The target is a gene transfer agent family protein from the Brucella/Ochrobactrum group.

Target sequence: MITAFIGDKERQLKIIPEHIAELEKLTTSAIGVLYTRVLNAAFSYGDLITIIRLGLIGGGTSEQEALHLTETYIKPRPIMQTLPIALDLMELVWSGEVLSDAPDNAADDEESLRAAINDALEQVAP

Starting minibinder sequence: SRKEFMLSLIARIKRLSKMDQESKEIRESLRDARRMFLKLFLRLLKTGEYEMAFAVADEFMSN

Structure prediction before any mutation:
């Protein structure tokens, strides 16, 4: 389960197994294809919105409120702001984990990002 | 492709860094772009795609 700030409070999101089939139906894509498209930034706009909406529902938001939240707070935002939510959801579906181990402040400035990149490279390739 | 997307994120980070940092919208956009790049980069390392990871890291670190 992931959390994201949507509509003035933190919301719980996850894709439940029933919604994987719904995702395939709504996006007309096998789940493996959809995952690959999201990872490669080759998704459709509708895919992005559907992933987040179903994520809200799976995390406990009612269907009507999830539609309202996506229409009001997700659709108007730049895709750069909303894509991370969809990516985290698809990663959780795919591997059971989210890459949330990076420090929250790693994106605060360029030096923090550089340090995070170098630290990650040292952890993987001693 | 994922590499092309990551390279575009580097370009976006560079472009936003030259813009008015007093603007909340610019600061948030920059943070979002940096966060997205880091997520994709860490995924490359987790999946063992080291050649691409090194290539995009070199691109980011240059200039």
């Amino acid at each position: 389960m992931i959390t994201a700030f949507i509509g003035d409070k933190e919301r719980q999101l996850k894709i439940i197994p029933e919604h994987i089939a719904e995702l395939e139906k709504l996006t007309t894509s096998a789940i493996g294809v959809l995952y690959t498209r999201v990872l490669n930034a080759a998704f459709s706009y509708g895919d992005l919105i559907t992933i987040i909406r179903l994520g809200l529902i799976g995390g406990g938001t009612s269907e009507q409120e999830a539609l309202h939240l996506t229409e009001t707070y997700i659709k108007p935002r730049p895709i750069m702001q909303t894509l991370p939510i969809a990516l985290d959801l698809m990663e959780l579906v795919w591997s059971g984990e989210v890459l949330s181990d990076a420090p929250d402040n790693a994106a605060d400035d360029e030096e923090s990002l550089r340090a995070a990149i170098n630290d990650a490279l040292e952890q993987v390739a001693p | 492709s994922r590499k092309e997307f990551m390279l575009s994120l580097i370009a976006r980070i560079k472009r936003l860094s030259k813009m008015d940092q007093e603007s909340k919208e610019i600061r948030e956009s920059l943070r979002d772009a940096r966060r997205m790049f880091l997520k994709l980069f860490l995924r490359l390392l987790k999946t063992g795609e080291y050649e691409m990871a090194f290539a995009v890291a070199d691109e980011f670190m240059s200039n």

All structures and effects on binding described here are computed predictions, not measurements.

## Candidate 1: F54I

Problem: F54, in the binder's third helix, rests against target L121. What happens when F54I replaces its ring with a smaller, branched side chain?

Solution: The candidate scores about level with the starting design, which remains the running best. I54 only grazes L121, suggesting that full contact from a ring adds little here.

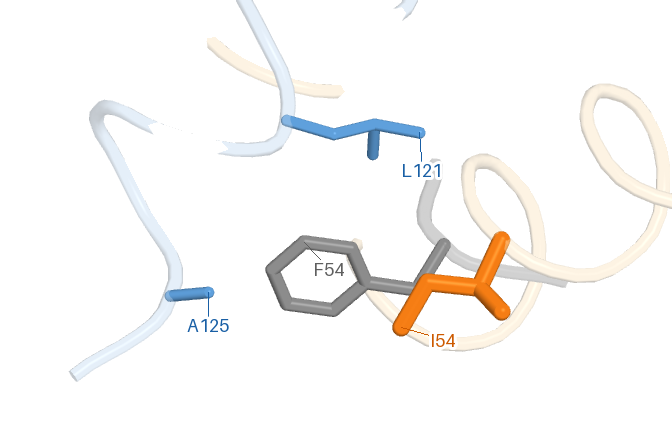
F54I near target L121 and A125, with the old side chain in gray, the new one in orange and target residues in blue. Here and below, any dashes link polar atoms that lie close in one sampled model; a bond that most other predictions lack is treated as absent in the text.

## Candidate 2: R34K

Problem: In the binder's second helix, R34 lies against target A107, D109, E110 and L113 and hydrogen-bonds to the backbone of D108. How does R34K, which keeps the positive charge, compare?

Solution: It underperforms in silico and is dropped. No reliable pose emerges, so its contacts are unknown. Charge alone seems insufficient: lysine lacks arginine's flat guanidinium group, which can pack and donate hydrogen bonds in several directions.

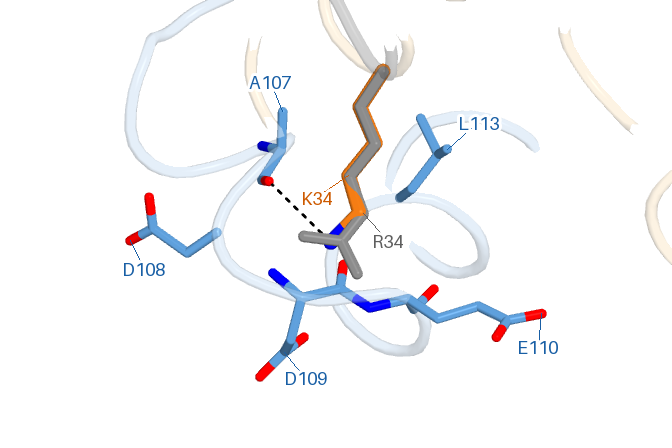
R34K with target A107, D108, D109, E110 and L113.

## Candidate 3: K39L

Problem: Binder K39, also in the second helix, contacts target L87 and forms a salt bridge with D88. What does the hydrophobic mutation K39L do?

Solution: Predicted affinity is about the same, and lysine stays. The leucine meets target S100, while binder D32 gains a hydrogen bond to target Q81. These contacts may offset the lost salt bridge, or the bridge may contribute little.

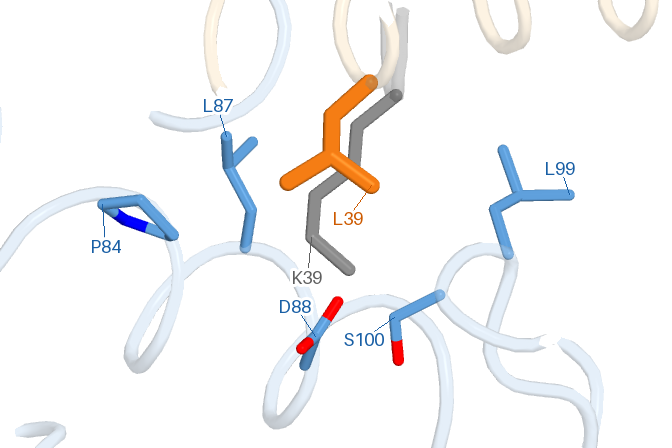
K39L among target P84, L87, D88, L99 and S100.

## Candidate 4: L40P

Problem: L40, in the binder's second helix, makes only glancing contact with target L39 and L87. What follows from L40P?

Solution: The candidate scores far below the running best and is discarded. Its placement on the target is uncertain. Proline lacks the backbone NH needed for helical hydrogen bonding, so it probably distorts the helix that carries most of the interface.

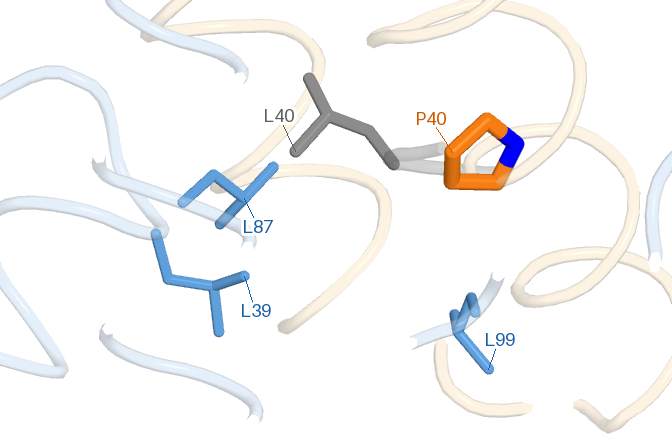
L40P laid onto the earlier design's pose, near target L39, L87 and L99.

## Candidate 5: R2I

Problem: R2, in the binder's first helix, just brushes target L39 and N40. How does R2I, which is uncharged and branched, fare?

Solution: The modelled interaction is essentially unchanged, and the mutation is not kept. The backbone of I2 hydrogen-bonds to target N40, but that new bond brings no clear advantage.

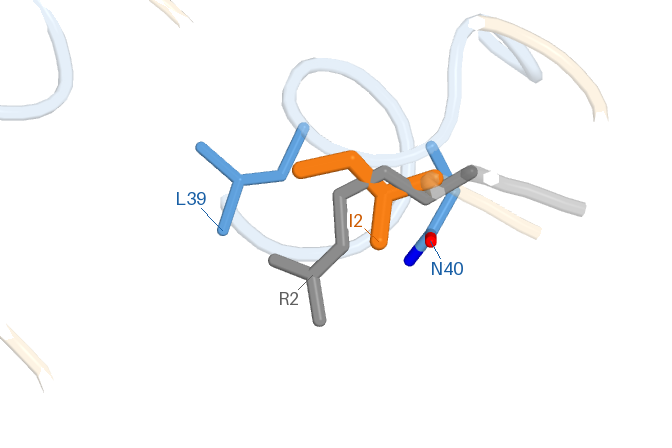
R2I beside target L39 and N40.

## Candidate 6: K39A

Problem: K39A trims to a methyl group the binder lysine that touches target L87 and pairs with D88. What is the effect?

Solution: Affinity is expected to hold steady, and the running best stands. A39 scarcely reaches target L99, and binder M36 picks up contact with target L87. As with leucine, the salt bridge appears dispensable in this design.

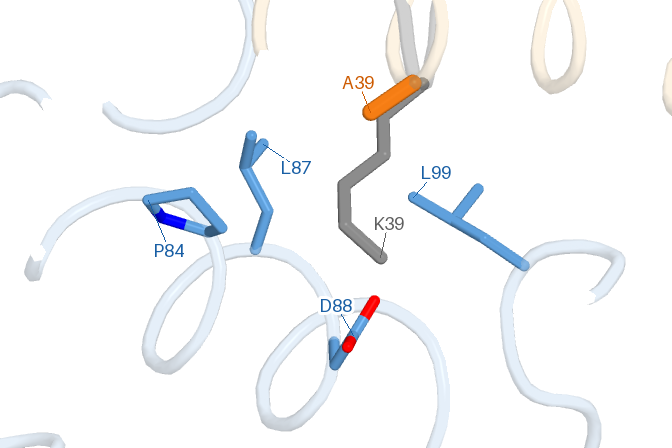
K39A with target P84, L87, D88 and L99.

## Candidate 7: N63S

Problem: N63, in a loop at the binder's very end, lightly touches target R114. Does the smaller polar side chain of N63S matter?

Solution: The two designs perform alike in silico, so asparagine stays. S63 has no consistent contact with the target, and there was probably little to lose at this terminus.

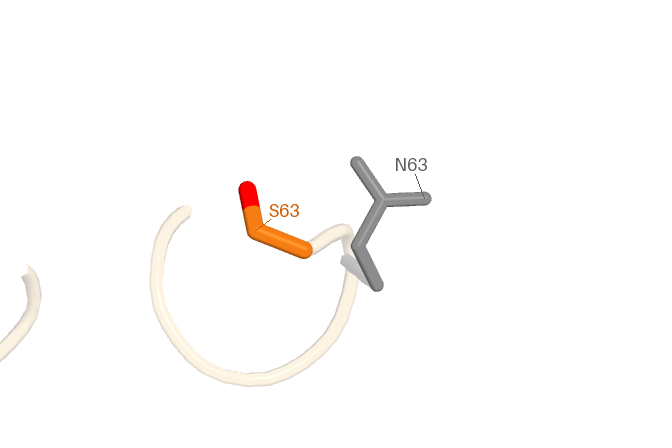
N63S, with no target residue close enough to be drawn.

## Candidate 8: L38W

Problem: From the binder's second helix, L38 nestles against target A102, L113 and A116. How does this hydrophobic patch respond to the bulkier L38W?

Solution: The candidate roughly ties with the running best and is not adopted. W38 keeps those contacts and adds target I117. Binder R34 and K39 gain salt bridges to target E110 and D101 respectively, while binder L45 loses target V124. The patch seems to accommodate the large ring by rearranging, without a net benefit.

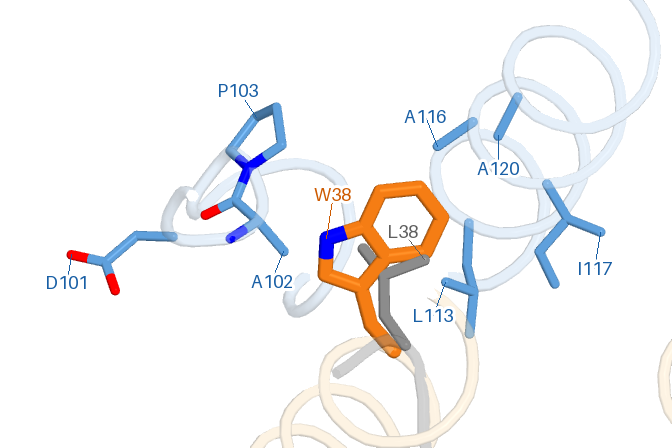
L38W with target residues including A102, L113, A116 and I117.

## Candidate 9: F37L

Problem: Binder F37, in the second helix, leans on target I117. What comes of F37L, still hydrophobic but no longer aromatic?

Solution: Predicted binding hardly moves, and phenylalanine is retained. L37 gives up I117 and only skims target L113. Binder F41, F60 and M61 also cover I117, which may cushion the loss.

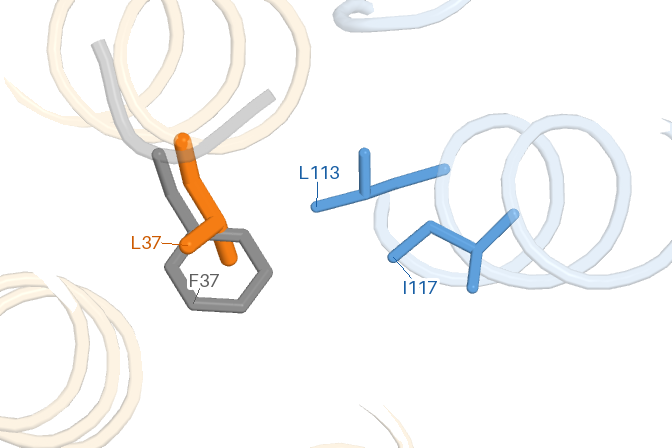
F37L near target L113 and I117.

## Candidate 10: K46R

Problem: K46, late in the binder's second helix, forms a salt bridge with target E97. How does K46R compare?

Solution: It scores about the same and is not carried forward. R46 makes the same salt bridge, so either positive side chain apparently serves here, unlike at binder position 34.

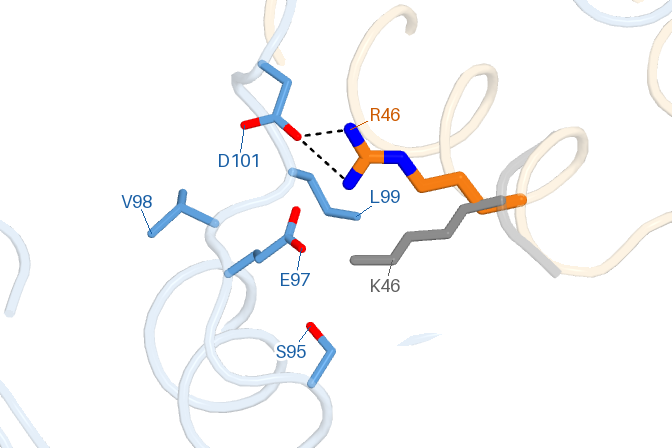
K46R with target S95, E97, V98, L99 and D101.

## Candidate 11: M61F

Problem: In the binder's third helix, M61 contacts target R114 and I117, and its backbone hydrogen-bonds to R114. What does the rigid ring of M61F change?

Solution: No real change in affinity is expected, and methionine stays. F61 touches target R114, I117 and now N118, but the hydrogen bond is absent. The extra packing and the lost bond may cancel out.

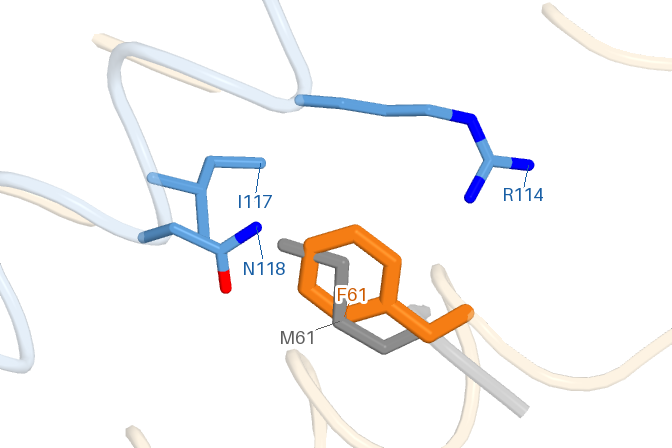
M61F beside target R114, I117 and N118.

## Candidate 12: F41A

Problem: Binder F41, in the second helix, lies across target I117 and L121. What happens when F41A removes the ring?

Solution: The candidate is on a par with the running best, which is kept. The alanine makes no steady target contact. Elsewhere, binder D32 hydrogen-bonds to target Q81, and binder K39 gains contact with target P84 and a hydrogen bond to the S100 backbone. These gains may compensate, or the ring may matter less than its contacts suggest.

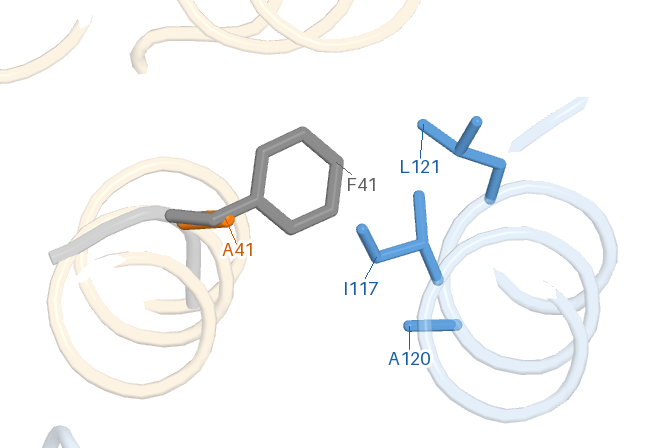
F41A facing target I117, A120 and L121.

## Candidate 13: F41V

Problem: F41V puts a small, branched side chain where the binder's ring meets target I117 and L121. How does it fare?

Solution: The modelled interaction is about as strong as before, and the mutation is left behind. V41 has no lasting contact with the target, and binder L45 loses target V124. With no compensating contacts in sight, a dispensable ring becomes the likelier reading.

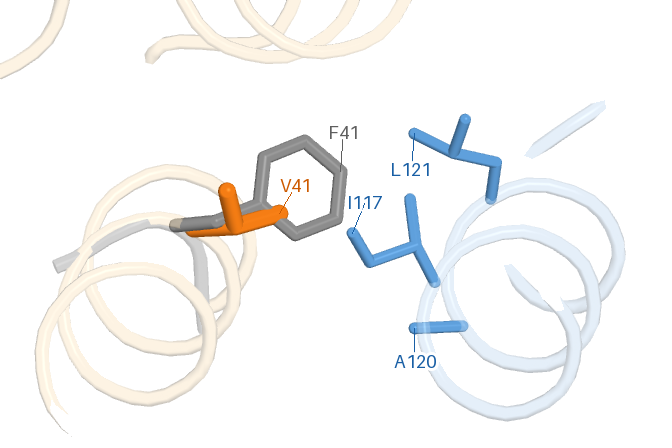
F41V facing target I117, A120 and L121.

## Candidate 14: F41H

Problem: What if F41H turns the binder's ring against target I117 and L121 into a smaller, polar one?

Solution: Performance in silico is similar, so the starting design is still the running best. H41 preserves both contacts. Since keeping and losing them give comparable results, this position probably contributes little.

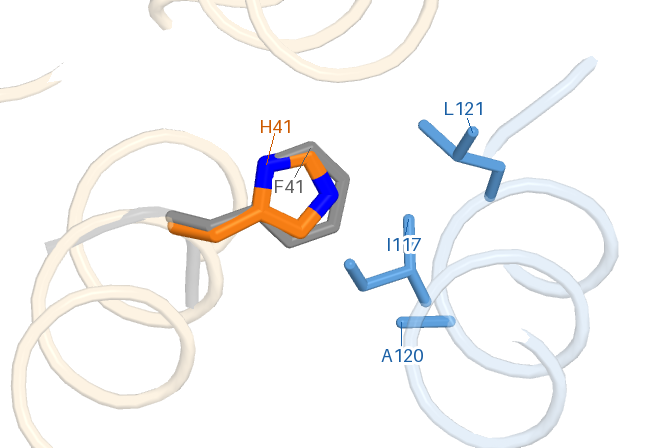
F41H facing target I117, A120 and L121.

## Candidate 15: R2V

Problem: R2V swaps the binder's long, charged R2, which barely reaches target L39 and N40, for a compact hydrophobic residue. What is the result?

Solution: The mutation is expected to enhance affinity, and this candidate becomes the running best. V2 still only brushes the same residues. Farther away, binder D32 hydrogen-bonds to target Q81, and binder K39 settles against target P84 and S100. A subtle shift in seating is possible, but similar contacts arise with F41A without benefit, so they do not fully explain the gain. Nor does removing the charge, which R2I also does.

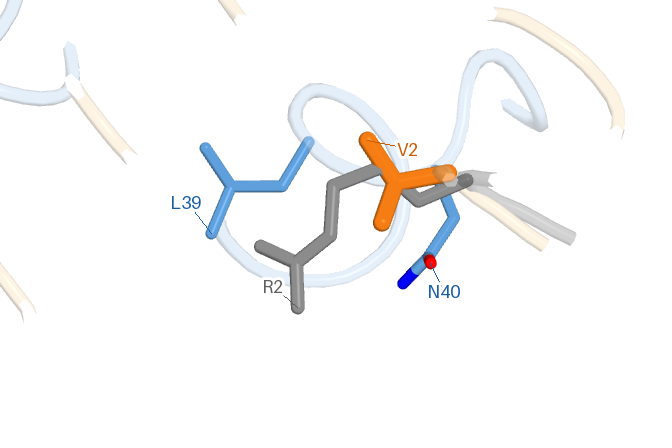
R2V beside target L39 and N40.

## Candidate 16: K39Y

Problem: With R2V in place, binder K39 touches target P84 and S100, pairs with D88, and hydrogen-bonds to both the backbone and side chain of S100. What does K39Y do?

Solution: The modelled interaction gets weaker, and lysine is kept. Y39 lies against target L87, D88 and L99 and hydrogen-bonds to D88. Binder R34 gains a salt bridge to target E110, while binder R35 and L38 reach target A107 and A106 respectively. More contacts evidently need not help. Leucine and alanine are tolerated in the starting design, so tyrosine's bulk, or the loss of the newer S100 bonds, is a likelier cause than charge alone.

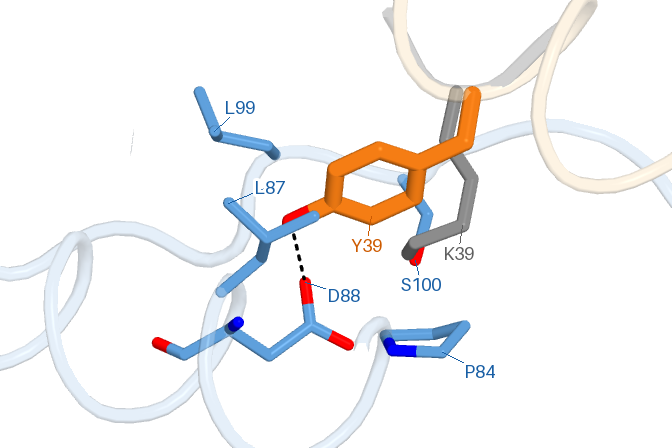
K39Y among target P84, L87, D88, L99 and S100.

## Candidate 17: R34P

Problem: Binder R34 still contacts target A107, D109, E110 and L113 and bonds to the D108 backbone. How does R34P affect the design?

Solution: It is expected to reduce affinity sharply and is rejected. The prediction gives no trustworthy pose. Proline cannot reproduce arginine's interactions and probably also bends the second helix, which would explain a larger penalty than lysine's.

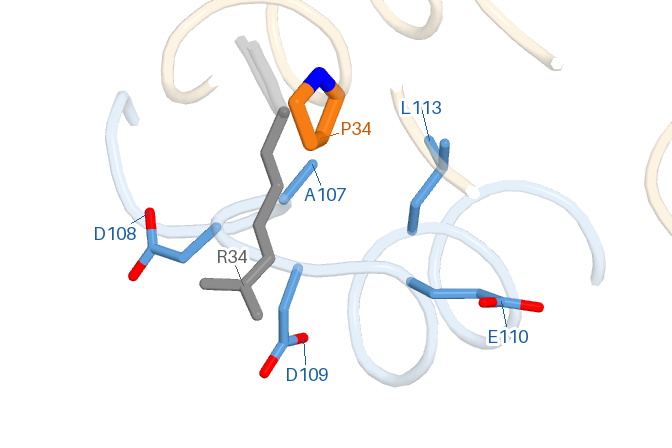
R34P with target A107, D108, D109, E110 and L113.

## Candidate 18: A57L

Problem: A57, in the binder's third helix, is in marginal contact with target I117 and L121. What follows when A57L lengthens the side chain?

Solution: The candidate scores far above the running best and replaces it. L57 itself still only grazes I117 and L121. Binder V2 now rests on target L39 and makes a backbone hydrogen bond to N40, and binder L42 meets target S100. Meanwhile, binder R34 loses target E110, and binder F37 and M61 lose target I117. Leucine may fill space between the binder's helices and adjust their fit, though its direct contacts do not account for so large a gain.

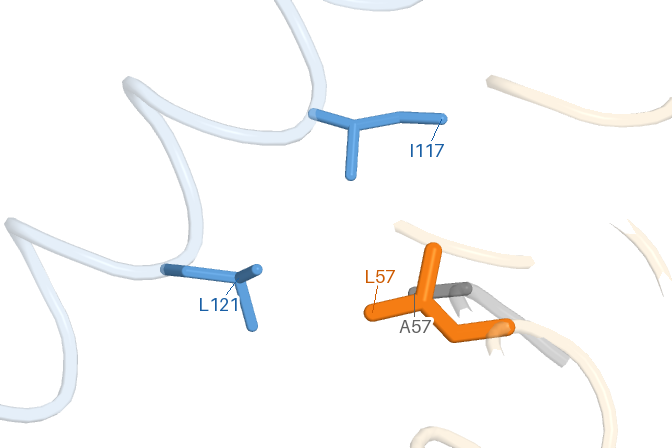
A57L near target I117 and L121.

## What the predictions favor

The overall best design carries R2V and A57L. It scores far above the starting design, and its interface is predicted with confidence.

Final sequence: SVKEFMLSLIARIKRLSKMDQESKEIRESLRDARRMFLKLFLRLLKTGEYEMAFAVLDEFMSN

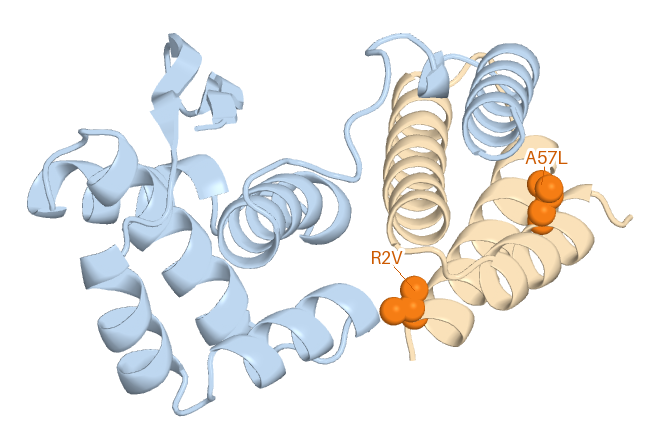
The whole final complex, with the target in pale blue, the binder in pale orange and the R2V and A57L side chains as orange spheres.

The binder's second helix carries most of the modelled interface. Binder L38, F41, L45, Y50 and F60 cover a hydrophobic stripe formed by target L113, A116, I117, A120, L121 and V124. Binder F5, L9 and M36 cover another patch around target M80 and L83. Polar links join binder R34 to the backbone of target A107 and D108, binder D32 to target Q81, binder K39 to target D88 and S100, and binder R43 to target Y35. Many of these positions are never mutated here, so their importance is inferred from contacts alone.

On the binder, the predictions favor arginine at 34, valine at 2 and leucine at 57, the last tested only alongside V2. Both gains come from positions that hardly touch the target, so such sites deserve attention. Position 39 accepts leucine or alanine in the starting design, but lysine is preferred to tyrosine once V2 is present. Positions 37, 38, 54 and 61 tolerate the hydrophobic alternatives tried, 46 takes either lysine or arginine, and 41 and 63 appear permissive. Above all, the predictions argue against proline in the second helix and against replacing R34, even with a residue of the same charge.